# An antibody Fv against a zinc-binding domain-containing protein from Spiribacter halobius

Target sequence: MQPYCPLPSRQLLARRLANGKYIFGPDGLEKRCCGCEEYWPADTEFWFAVPSAADGLQSMCKACYAERYSARREVA

Starting Fv: VH: EVQLVESGGGLIQPGGSLRLSCAASGLTSSDDSMHWVRQAPGKGLEWVSVLVYGDKPYYADSVKGRFTISRNNSKNTLYLQMNSLRAEDTAIYYCARASDDEPPSWGQGTLVTVSS VL: DIQMTQSPSSVSASVGDRVTITCRASQGILYFLAWYQQKPGKAPQLLIYAADDLASGVPPRFSGSGSGTDFTLTITSLQPEDFASYYCQQLLNAKSQTFGGGTKVEIK

Structure prediction before any mutation:
């Protein structure tokens, strides 16, 4: 499936712009990763889809998510 | 409900330094952004600084290079370090908190007077 | 920074009057504008979020409208507790969250 950008509600978008969890960057809406603390485009290219989440996206970007599981090192 | 109490205001001479504190009580989250907004006597509100989610600071041009925003998470306290103070920095300084879940909350303010 | 031009700077009105306050942004901010009420000696309180969403507990006589650069706060039947100062704030960019100059609503 191609990447997509789930759109948060107007209220959530406004609250997150005010508290800095979102910004509008040069290329549109960006979301702040709780792991690396950087802003990435708010779409499923950079974030795993989580339909039950308020904005439909994981709180940790794909890169930090992969790093976290690599650091935990799963035992086979 | 979160309550915010500012302190550290007072009378200071131009060129002096002062550190404001904003103590938060009640249930808070490290995800909250924290702001300083000031209001000169008889004037409107002026946004000063924010510490966004994850402690990244931003400043109004009028204070950039002179003011530093920070927080101590273990004390649930926000700070504003103000250096090279000028008469035009005279104001009531409010702190404010923004989260996903609630409207912004505001403290009652602390007065800073910069005068010879 | 995005400049917010608010008008009028003051208005004299009677209880029951309709009051309209405007804000103009120096560039487009979509609908990311808040309105605050401030009573003398008190901290500001949120009235309206996202241009037209009333905050919890705000009476329905308050309404907001607009998008882009032009925004309006309306009080449809002014009450004694509404005599206060009102401010708009743009929230498009977390790096700068500028306020309008304010409007003082005074009893006539």
């Amino acid at each position: 499936m191609q990447p997509y950008c789930p759109l948060p509600s107007r209220q959530l978008l406004a609250r997150r712009l005010a508290n800095g969890k979102y910004i509008f960057g040069p290329d549109g809406l960006e979301k702040r990763c709780c792991g690396c603390e950087e802003y990435w485009p708010a779409d499923t290219e950079f974030w795993f889809a989580v339909p039950s989440a308020a904005d439909g996206l994981q709180s940790m970007c794909k890169a930090c998510y992969a790093e976290r599981y690599s650091a935990r090192r799963e035992v086979a | 409900e979160v309550q915010l109490v500012e302190s550290g205001g007072g009378l200071i001479q131009p060129g002096g330094s002062l550190r404001l504190s904003c103590a938060a009580s009640g249930l808070t989250s490290s995800d909250d952004s924290m702001h300083w907004v000031r209001q000169a006597p008889g004037k409107g509100l002026e946004w000063v600084s924010v510490l966004v989610y994850g402690d990244k600071p931003y400043y109004a041009d009028s204070v950039k290079g002179r003011f530093t925003i920070s927080r101590n998470n273990s004390k649930n306290t926000l700070y504003l370090q103000m250096n090279s103070l000028r008469a035009e920095d005279t104001a009531i300084y409010y702190c404010a908190r923004a989260s996903d879940d609630e409207p912004p909350s505001w403290g009652q303010g602390t007065l800073v007077t910069v005068s010879s | 920074d995005i400049q917010m031009t608010q008008s009028p700077s003051s208005v004299s009105a009677s209880v029951g009057d309709r009051v309209t306050i405007t804000c103009r942004a120096s560039q487009g901010i979509l609908y990311f504008l808040a309105w605050y009420q401030q009573k003398p000696g008190k901290a500001p309180q949120l009235l309206i979020y996202a241009a037209d969403d009333l905050a919890s507990g705000v009476p329905p006589r308050f309404s907001g409208s607009g998008s882009g650069t032009d925004f309006t706060l309306t009080i449809t039947s002014l009450q004694p507790e509404d005599f206060a100062s009102y401010y708009c704030q743009q929230l498009l960019n977390a790096k700068s969250q500028t306020f309008g100059g304010g409007t003082k609503v005074e009893i006539k």

The site centres on a target helix running from Arg10 to Asn19, followed by Gly20 and Lys21 in a loop, with Phe24 and Arg32 on nearby strands. Antibody residues carry H: or L: for the heavy or light chain and are numbered sequentially along each; unprefixed residues are the target's. Every structure and binding effect described here is computed, not measured. Each candidate is built on, and compared with, the best design so far, the incumbent.

## Glutamine in place of H:Ala98, phenylalanine in place of L:Tyr31

H:Ala98, in CDR-H3, rests against Asn19, and L:Tyr31, in CDR-L1, against Arg10. Predicted binding is essentially unchanged, so the starting design stays. The glutamine only grazes the helix, while the phenylalanine still meets Arg10, suggesting that the tyrosine hydroxyl is dispensable.

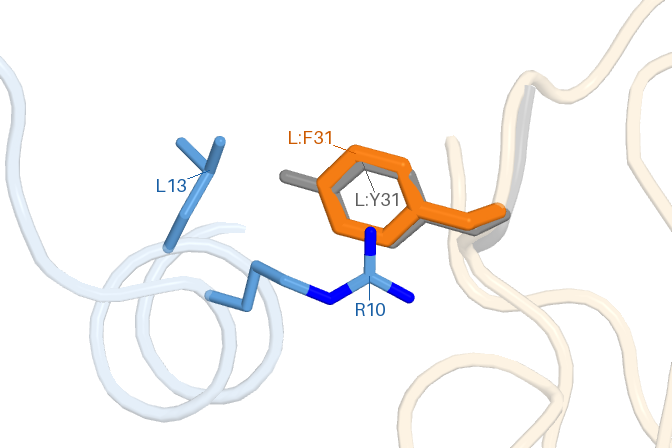
Phenylalanine in place of L:Tyr31 near Arg10 and Leu13, with the old side chain gray, the new one orange and target residues blue. These views use one predicted model apiece and draw its polar contacts as dashes; a bond that most other predictions lack is treated as absent in the text.

## Lysine in place of H:Tyr53, valine in place of L:Tyr31

H:Tyr53, in CDR-H2, lies against Lys21, Arg32 and Cys34 and makes backbone hydrogen bonds with Asn19 and Arg32; L:Tyr31 touches Arg10. The pair is predicted to weaken binding greatly and is dropped. No reliable pose emerges. Lysine may be repelled by Lys21 and Arg32, though the valine could also contribute.

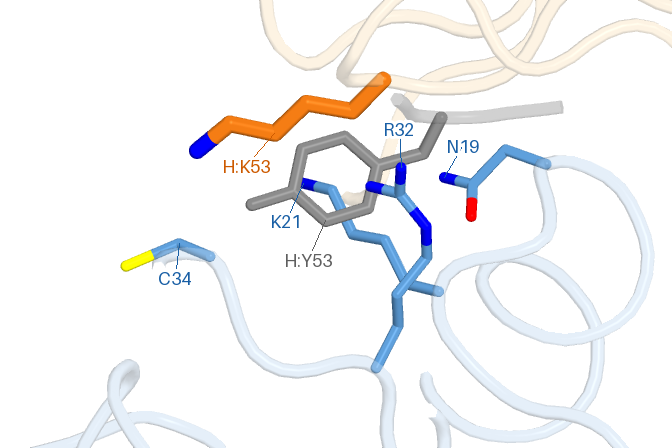
Lysine in place of H:Tyr53, with Asn19, Lys21, Arg32 and Cys34.

## Lysine in place of H:Gly54, tyrosine in place of H:Ser99

H:Gly54, in CDR-H2, skims Arg32 and Glu37, while H:Ser99, in CDR-H3, brushes Arg15 and Asn19. A large predicted weakening rules this candidate out. The complex cannot be modelled with confidence; either larger side chain may crowd the interface.

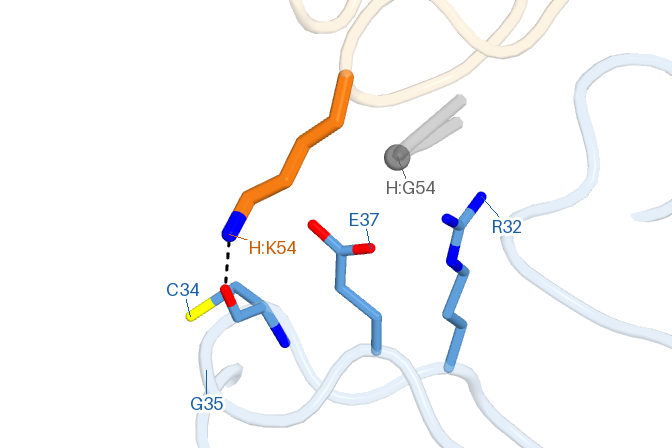
Lysine in place of H:Gly54, with Arg32, Cys34, Gly35 and Glu37.

## Arginine in place of L:Phe32, serine in place of L:Leu91

L:Phe32, in CDR-L1, covers Leu13, Ala14, Leu17 and Phe24, and L:Leu91, in CDR-L3, touches Ala18. These replacements are predicted to weaken binding severely and are discarded. No dependable pose results, but charged and polar groups would plausibly suit this hydrophobic patch poorly.

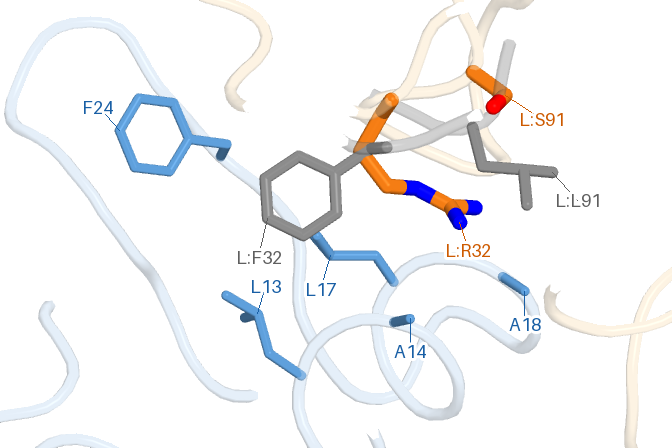
Arginine in place of L:Phe32 and serine in place of L:Leu91, with Leu13, Ala14, Leu17, Ala18 and Phe24.

## Leucine in place of H:Val52, threonine in place of H:Asp100

H:Val52, in CDR-H2, touches Gly20. H:Asp100, in CDR-H3, forms salt bridges with Arg16 and Lys21, hydrogen-bonds to Asn19, makes a backbone hydrogen bond with Arg15 and contacts Leu12. The candidate is predicted to weaken binding, and the incumbent stands. Its pose is uncertain, but neutral threonine cannot supply the salt bridges, a likely cost.

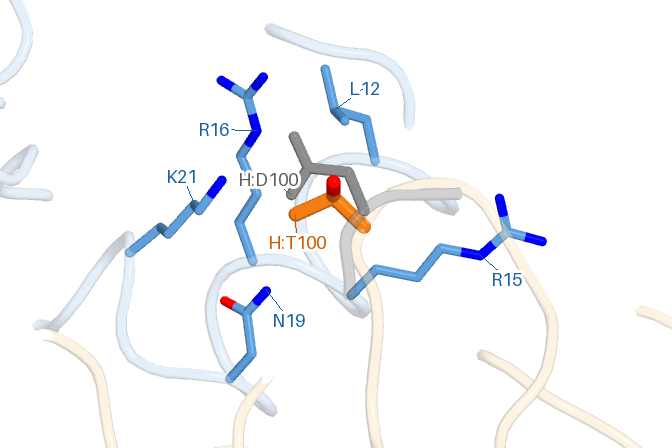
Threonine in place of H:Asp100, with Leu12, Arg15, Arg16, Asn19 and Lys21.

## Asparagine in place of H:Ala98, alanine in place of L:Lys95

H:Ala98 contacts Asn19, whereas L:Lys95, in CDR-L3, has no lasting target contact. Together the replacements are predicted to strengthen binding, and both enter the incumbent. The asparagine only grazes Ala18 and Asn19 and the alanine stays clear, although neighbouring L:Ala94 now meets Ala18. The contacts explain little; shedding a positive charge may help against this basic site.

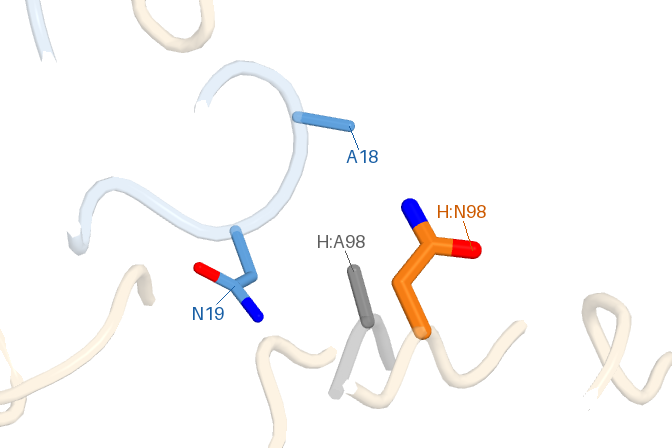
Asparagine in place of H:Ala98, with Ala18 and Asn19.

## Asparagine in place of H:Pro103, phenylalanine in place of L:Leu91

H:Pro103, in CDR-H3, scarcely reaches Arg15, and L:Leu91 sits against Ala18. This pair is predicted to strengthen binding and is carried forward. The asparagine hydrogen-bonds to Arg15, and the phenylalanine spans Ala14 and Ala18, whose small side chains leave room for a ring. Either gain could outweigh a lost hydrogen bond between L:Gln97 and the Ala18 backbone.

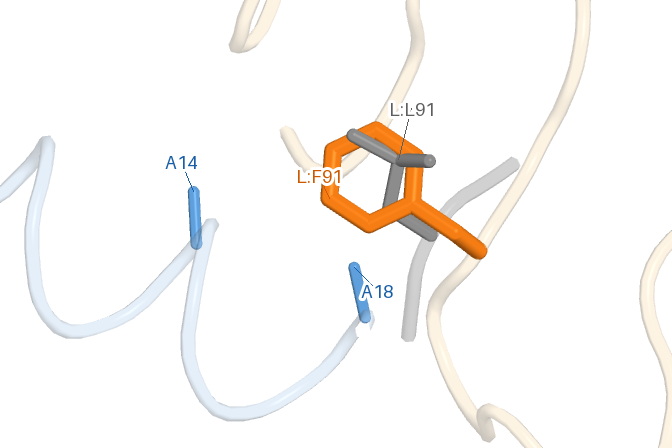
Phenylalanine in place of L:Leu91, with Ala14 and Ala18.

## Phenylalanine in place of H:Val52 and of L:Tyr31

H:Val52 now contacts both Asn19 and Gly20, and L:Tyr31 still meets Arg10. Predicted binding holds about level, leaving the incumbent in place. Each ring keeps its predecessor's contacts. H:Glu102 gains a backbone hydrogen bond with Arg15 while H:Tyr53 loses its bond with Asn19 and its contact with Cys34, shifts that may cancel.

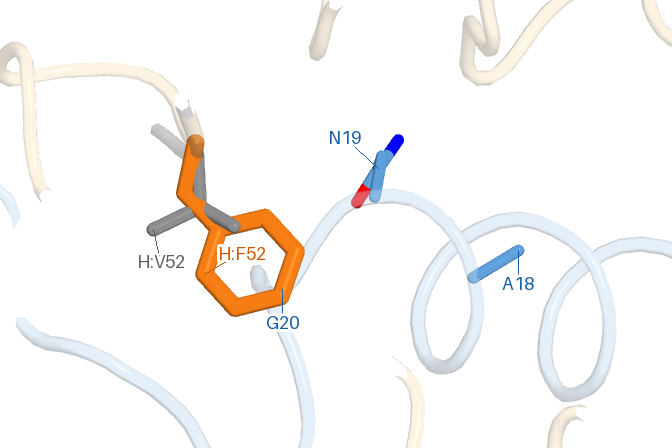
Phenylalanine in place of H:Val52, with Ala18, Asn19 and Gly20.

## Serine in place of L:Leu30, alanine in place of L:Phe32

L:Leu30, in CDR-L1, touches Phe24, beside the hydrophobic patch covered by L:Phe32. The prediction shows no appreciable change in binding, and neither replacement is kept. The serine loses contact and the alanine merely brushes Leu17. New contacts, L:Tyr31 with Leu13 and H:Glu102 with Arg15, may compensate. Evidently the ring at L:32 is not indispensable in the model.

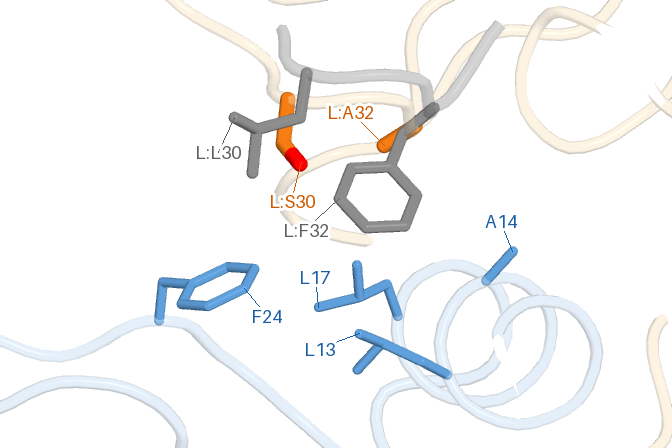
Alanine in place of L:Phe32 and serine in place of L:Leu30, with Leu13, Ala14, Leu17 and Phe24.

## Leucine in place of H:Val52, aspartate in place of H:Tyr53

H:Val52 lies against Asn19 and Gly20; H:Tyr53 contacts Asn19, Lys21, Arg32 and Cys34. The combination is predicted to strengthen binding and becomes the incumbent. The leucine touches Gly20, and the aspartate retains only the backbone hydrogen bond with Arg32. Elsewhere, H:Asn98 now hydrogen-bonds to the Ala18 backbone, and L:Ala94 pairs backbone to backbone with Leu17. Closer seating on the helix, and negative charge near Lys21 and Arg32, may explain the gain.

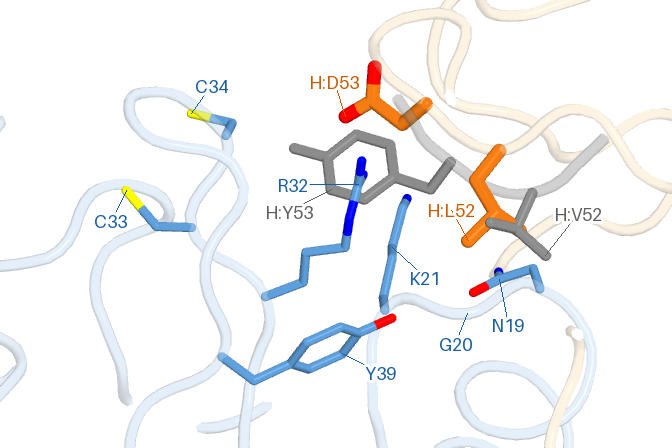
Aspartate in place of H:Tyr53 and leucine in place of H:Val52, with Asn19, Gly20, Lys21, Arg32, Cys34 and Tyr39.

## Methionine in place of H:Asn98, tryptophan in place of H:Asp100

H:Asn98 holds Ala18 and Asn19, and H:Asp100 bridges Arg16 and Lys21. These replacements are predicted to weaken binding sharply and are set aside. The methionine finds no steady partner, the tryptophan lies on Arg15 and Ala18, and H:Asp101 and H:Asn103 lose their hydrogen bonds with Arg15. Hydrophobic bulk seems a poor substitute for this polar network.

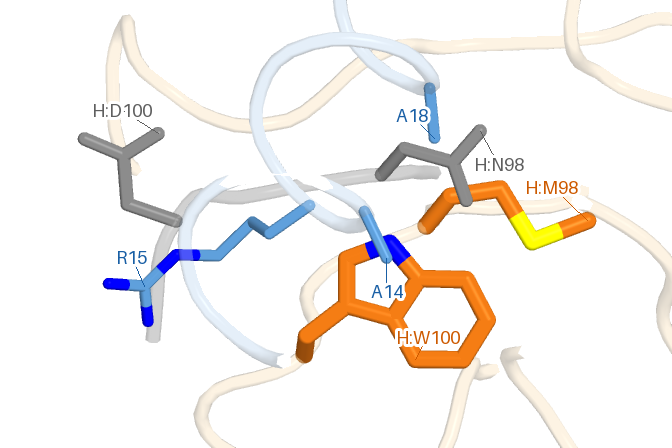
Tryptophan in place of H:Asp100 and methionine in place of H:Asn98, with Ala14, Arg15 and Ala18, the old binder superimposed on the new pose.

## Asparagine in place of H:Asp53, glutamate in place of L:Asp52

H:Asp53 makes a backbone hydrogen bond with Arg32, and L:Asp52, in CDR-L2, a salt bridge with Arg10. The pair is predicted to weaken binding, so both aspartates remain. The glutamate preserves the bridge, and L:Asp53 joins it. The asparagine touches Arg32 and hydrogen-bonds to the Gly20 backbone, but L:Ala94 loses its bond with Leu17. That loss, or the missing charge at H:53, may be responsible.

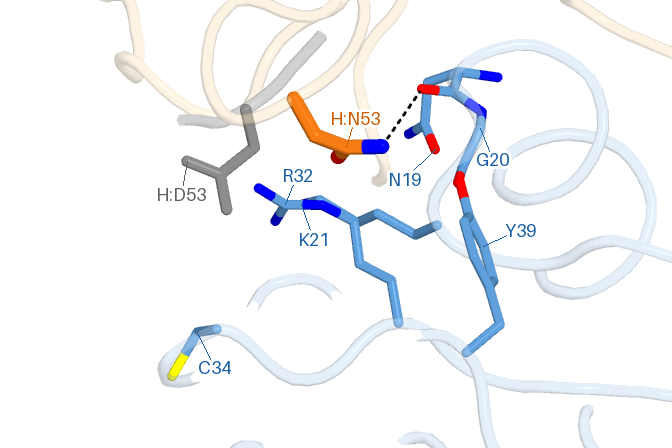
Asparagine in place of H:Asp53, with Asn19, Gly20, Lys21, Arg32, Cys34 and Tyr39.

## Asparagine in place of H:Asp100, aspartate in place of L:Phe91

H:Asp100 pairs with Arg16 and Lys21, while L:Phe91 covers Ala14 and Ala18. Predicted binding weakens greatly, and the incumbent stays. The asparagine hydrogen-bonds to Arg16 and Asn19 but forms no salt bridge, although H:Asp53 picks up Lys21. The new aspartate touches only Ala18, probably an unfavorable setting for a charge.

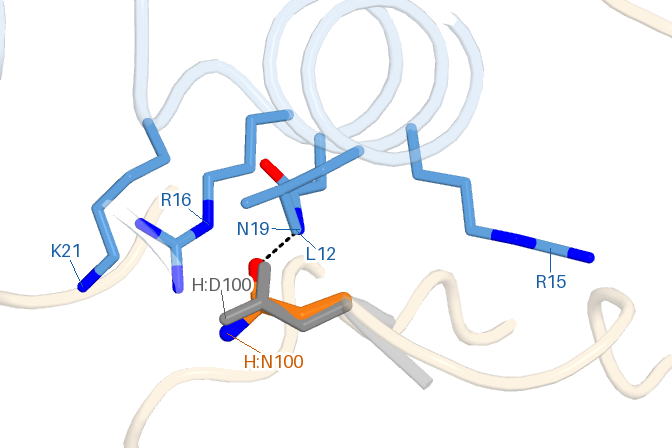
Asparagine in place of H:Asp100, with Leu12, Arg15, Arg16, Asn19 and Lys21.

## Asparagine in place of H:Asp100, leucine in place of L:Phe32

The salt-bridging aspartate is replaced here alongside the ring covering Leu13, Ala14, Leu17 and Phe24. This candidate is predicted to weaken binding greatly and is not adopted. The asparagine keeps only the Asn19 hydrogen bond, and the leucine only Ala14 and Leu17; H:Asp53 again takes up Lys21. Since an earlier candidate tolerates alanine at L:32, the lost carboxylate is the likelier cause.

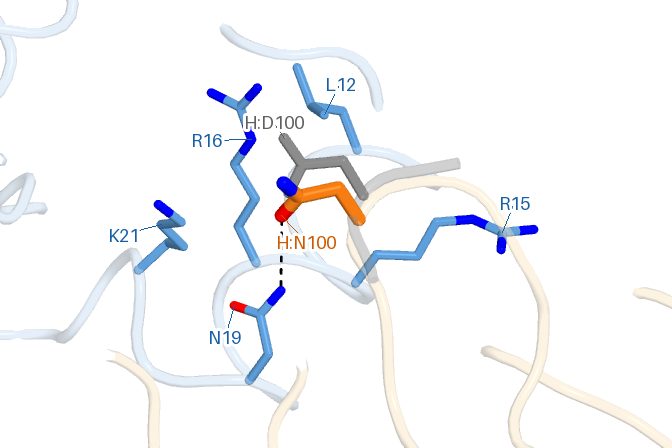
Asparagine in place of H:Asp100, shown among Leu12, Arg15, Arg16, Asn19 and Lys21.

## Serine in place of H:Gly54, proline in place of H:Asn103

H:Gly54 skims Arg32 and Glu37, and H:Asn103 hydrogen-bonds to Arg15. The replacements are predicted to weaken binding, and neither is retained. Proline cannot reproduce the Arg15 bond. Serine adds no firm contact, while H:Leu52 loses Gly20 and H:Asp53 its bond with Arg32, hinting that the loop needs glycine's conformational freedom.

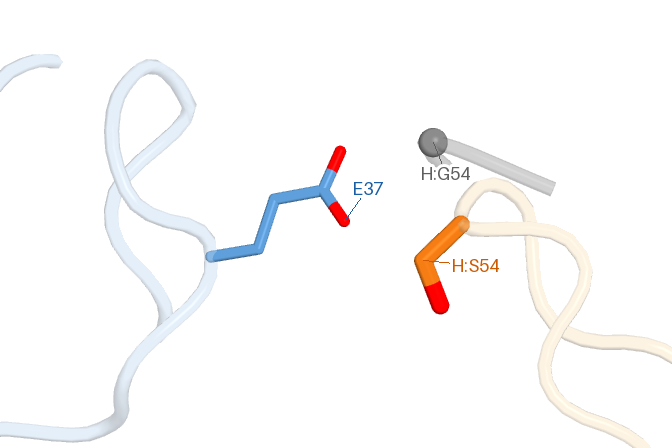
Serine in place of H:Gly54, with Glu37.

## The resulting design

The best design overall carries H:Leu52, H:Asp53, H:Asn98, H:Asn103, L:Phe91 and L:Ala95. It is predicted to bind far more strongly than the starting Fv, with moderate confidence in the modelled interface.

Final Fv: VH: EVQLVESGGGLIQPGGSLRLSCAASGLTSSDDSMHWVRQAPGKGLEWVSVLLDGDKPYYADSVKGRFTISRNNSKNTLYLQMNSLRAEDTAIYYCARNSDDENPSWGQGTLVTVSS VL: DIQMTQSPSSVSASVGDRVTITCRASQGILYFLAWYQQKPGKAPQLLIYAADDLASGVPPRFSGSGSGTDFTLTITSLQPEDFASYYCQQFLNAASQTFGGGTKVEIK

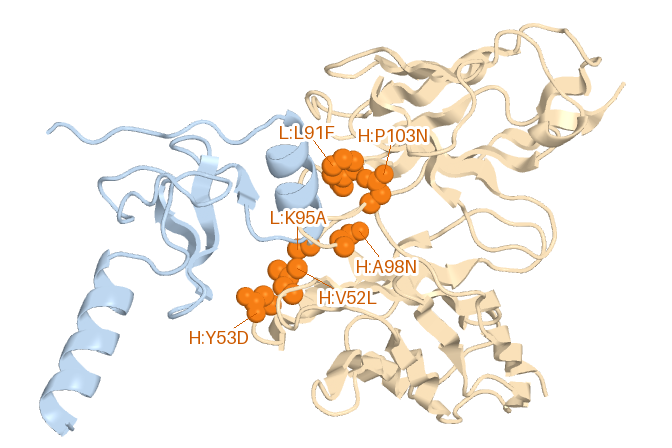
The final complex, with the target pale blue, the binder pale orange and side chains that differ from the start as orange spheres.

## What the target wants

Because replacements come in pairs, individual preferences remain inferences. The predictions favor acidic side chains facing the target's basic ones, above all H:Asp100 at Arg16 and Lys21. H:Asp31 at Lys21, L:Asp52 at Arg10 and H:Asp53 near Arg32 extend the pattern. Asparagines at H:98 and H:103 supply hydrogen bonds to the Ala18 backbone and Arg15.

The helix's nonpolar face favors hydrophobic cover, notably phenylalanine at L:91 over Ala14 and Ala18. L:Phe32 covers the adjoining patch, though its bulk appears negotiable. The predictions argue against neutralizing H:100, placing lysine at H:53, enlarging H:Gly54, or putting polar or charged side chains at L:91 or arginine at L:32.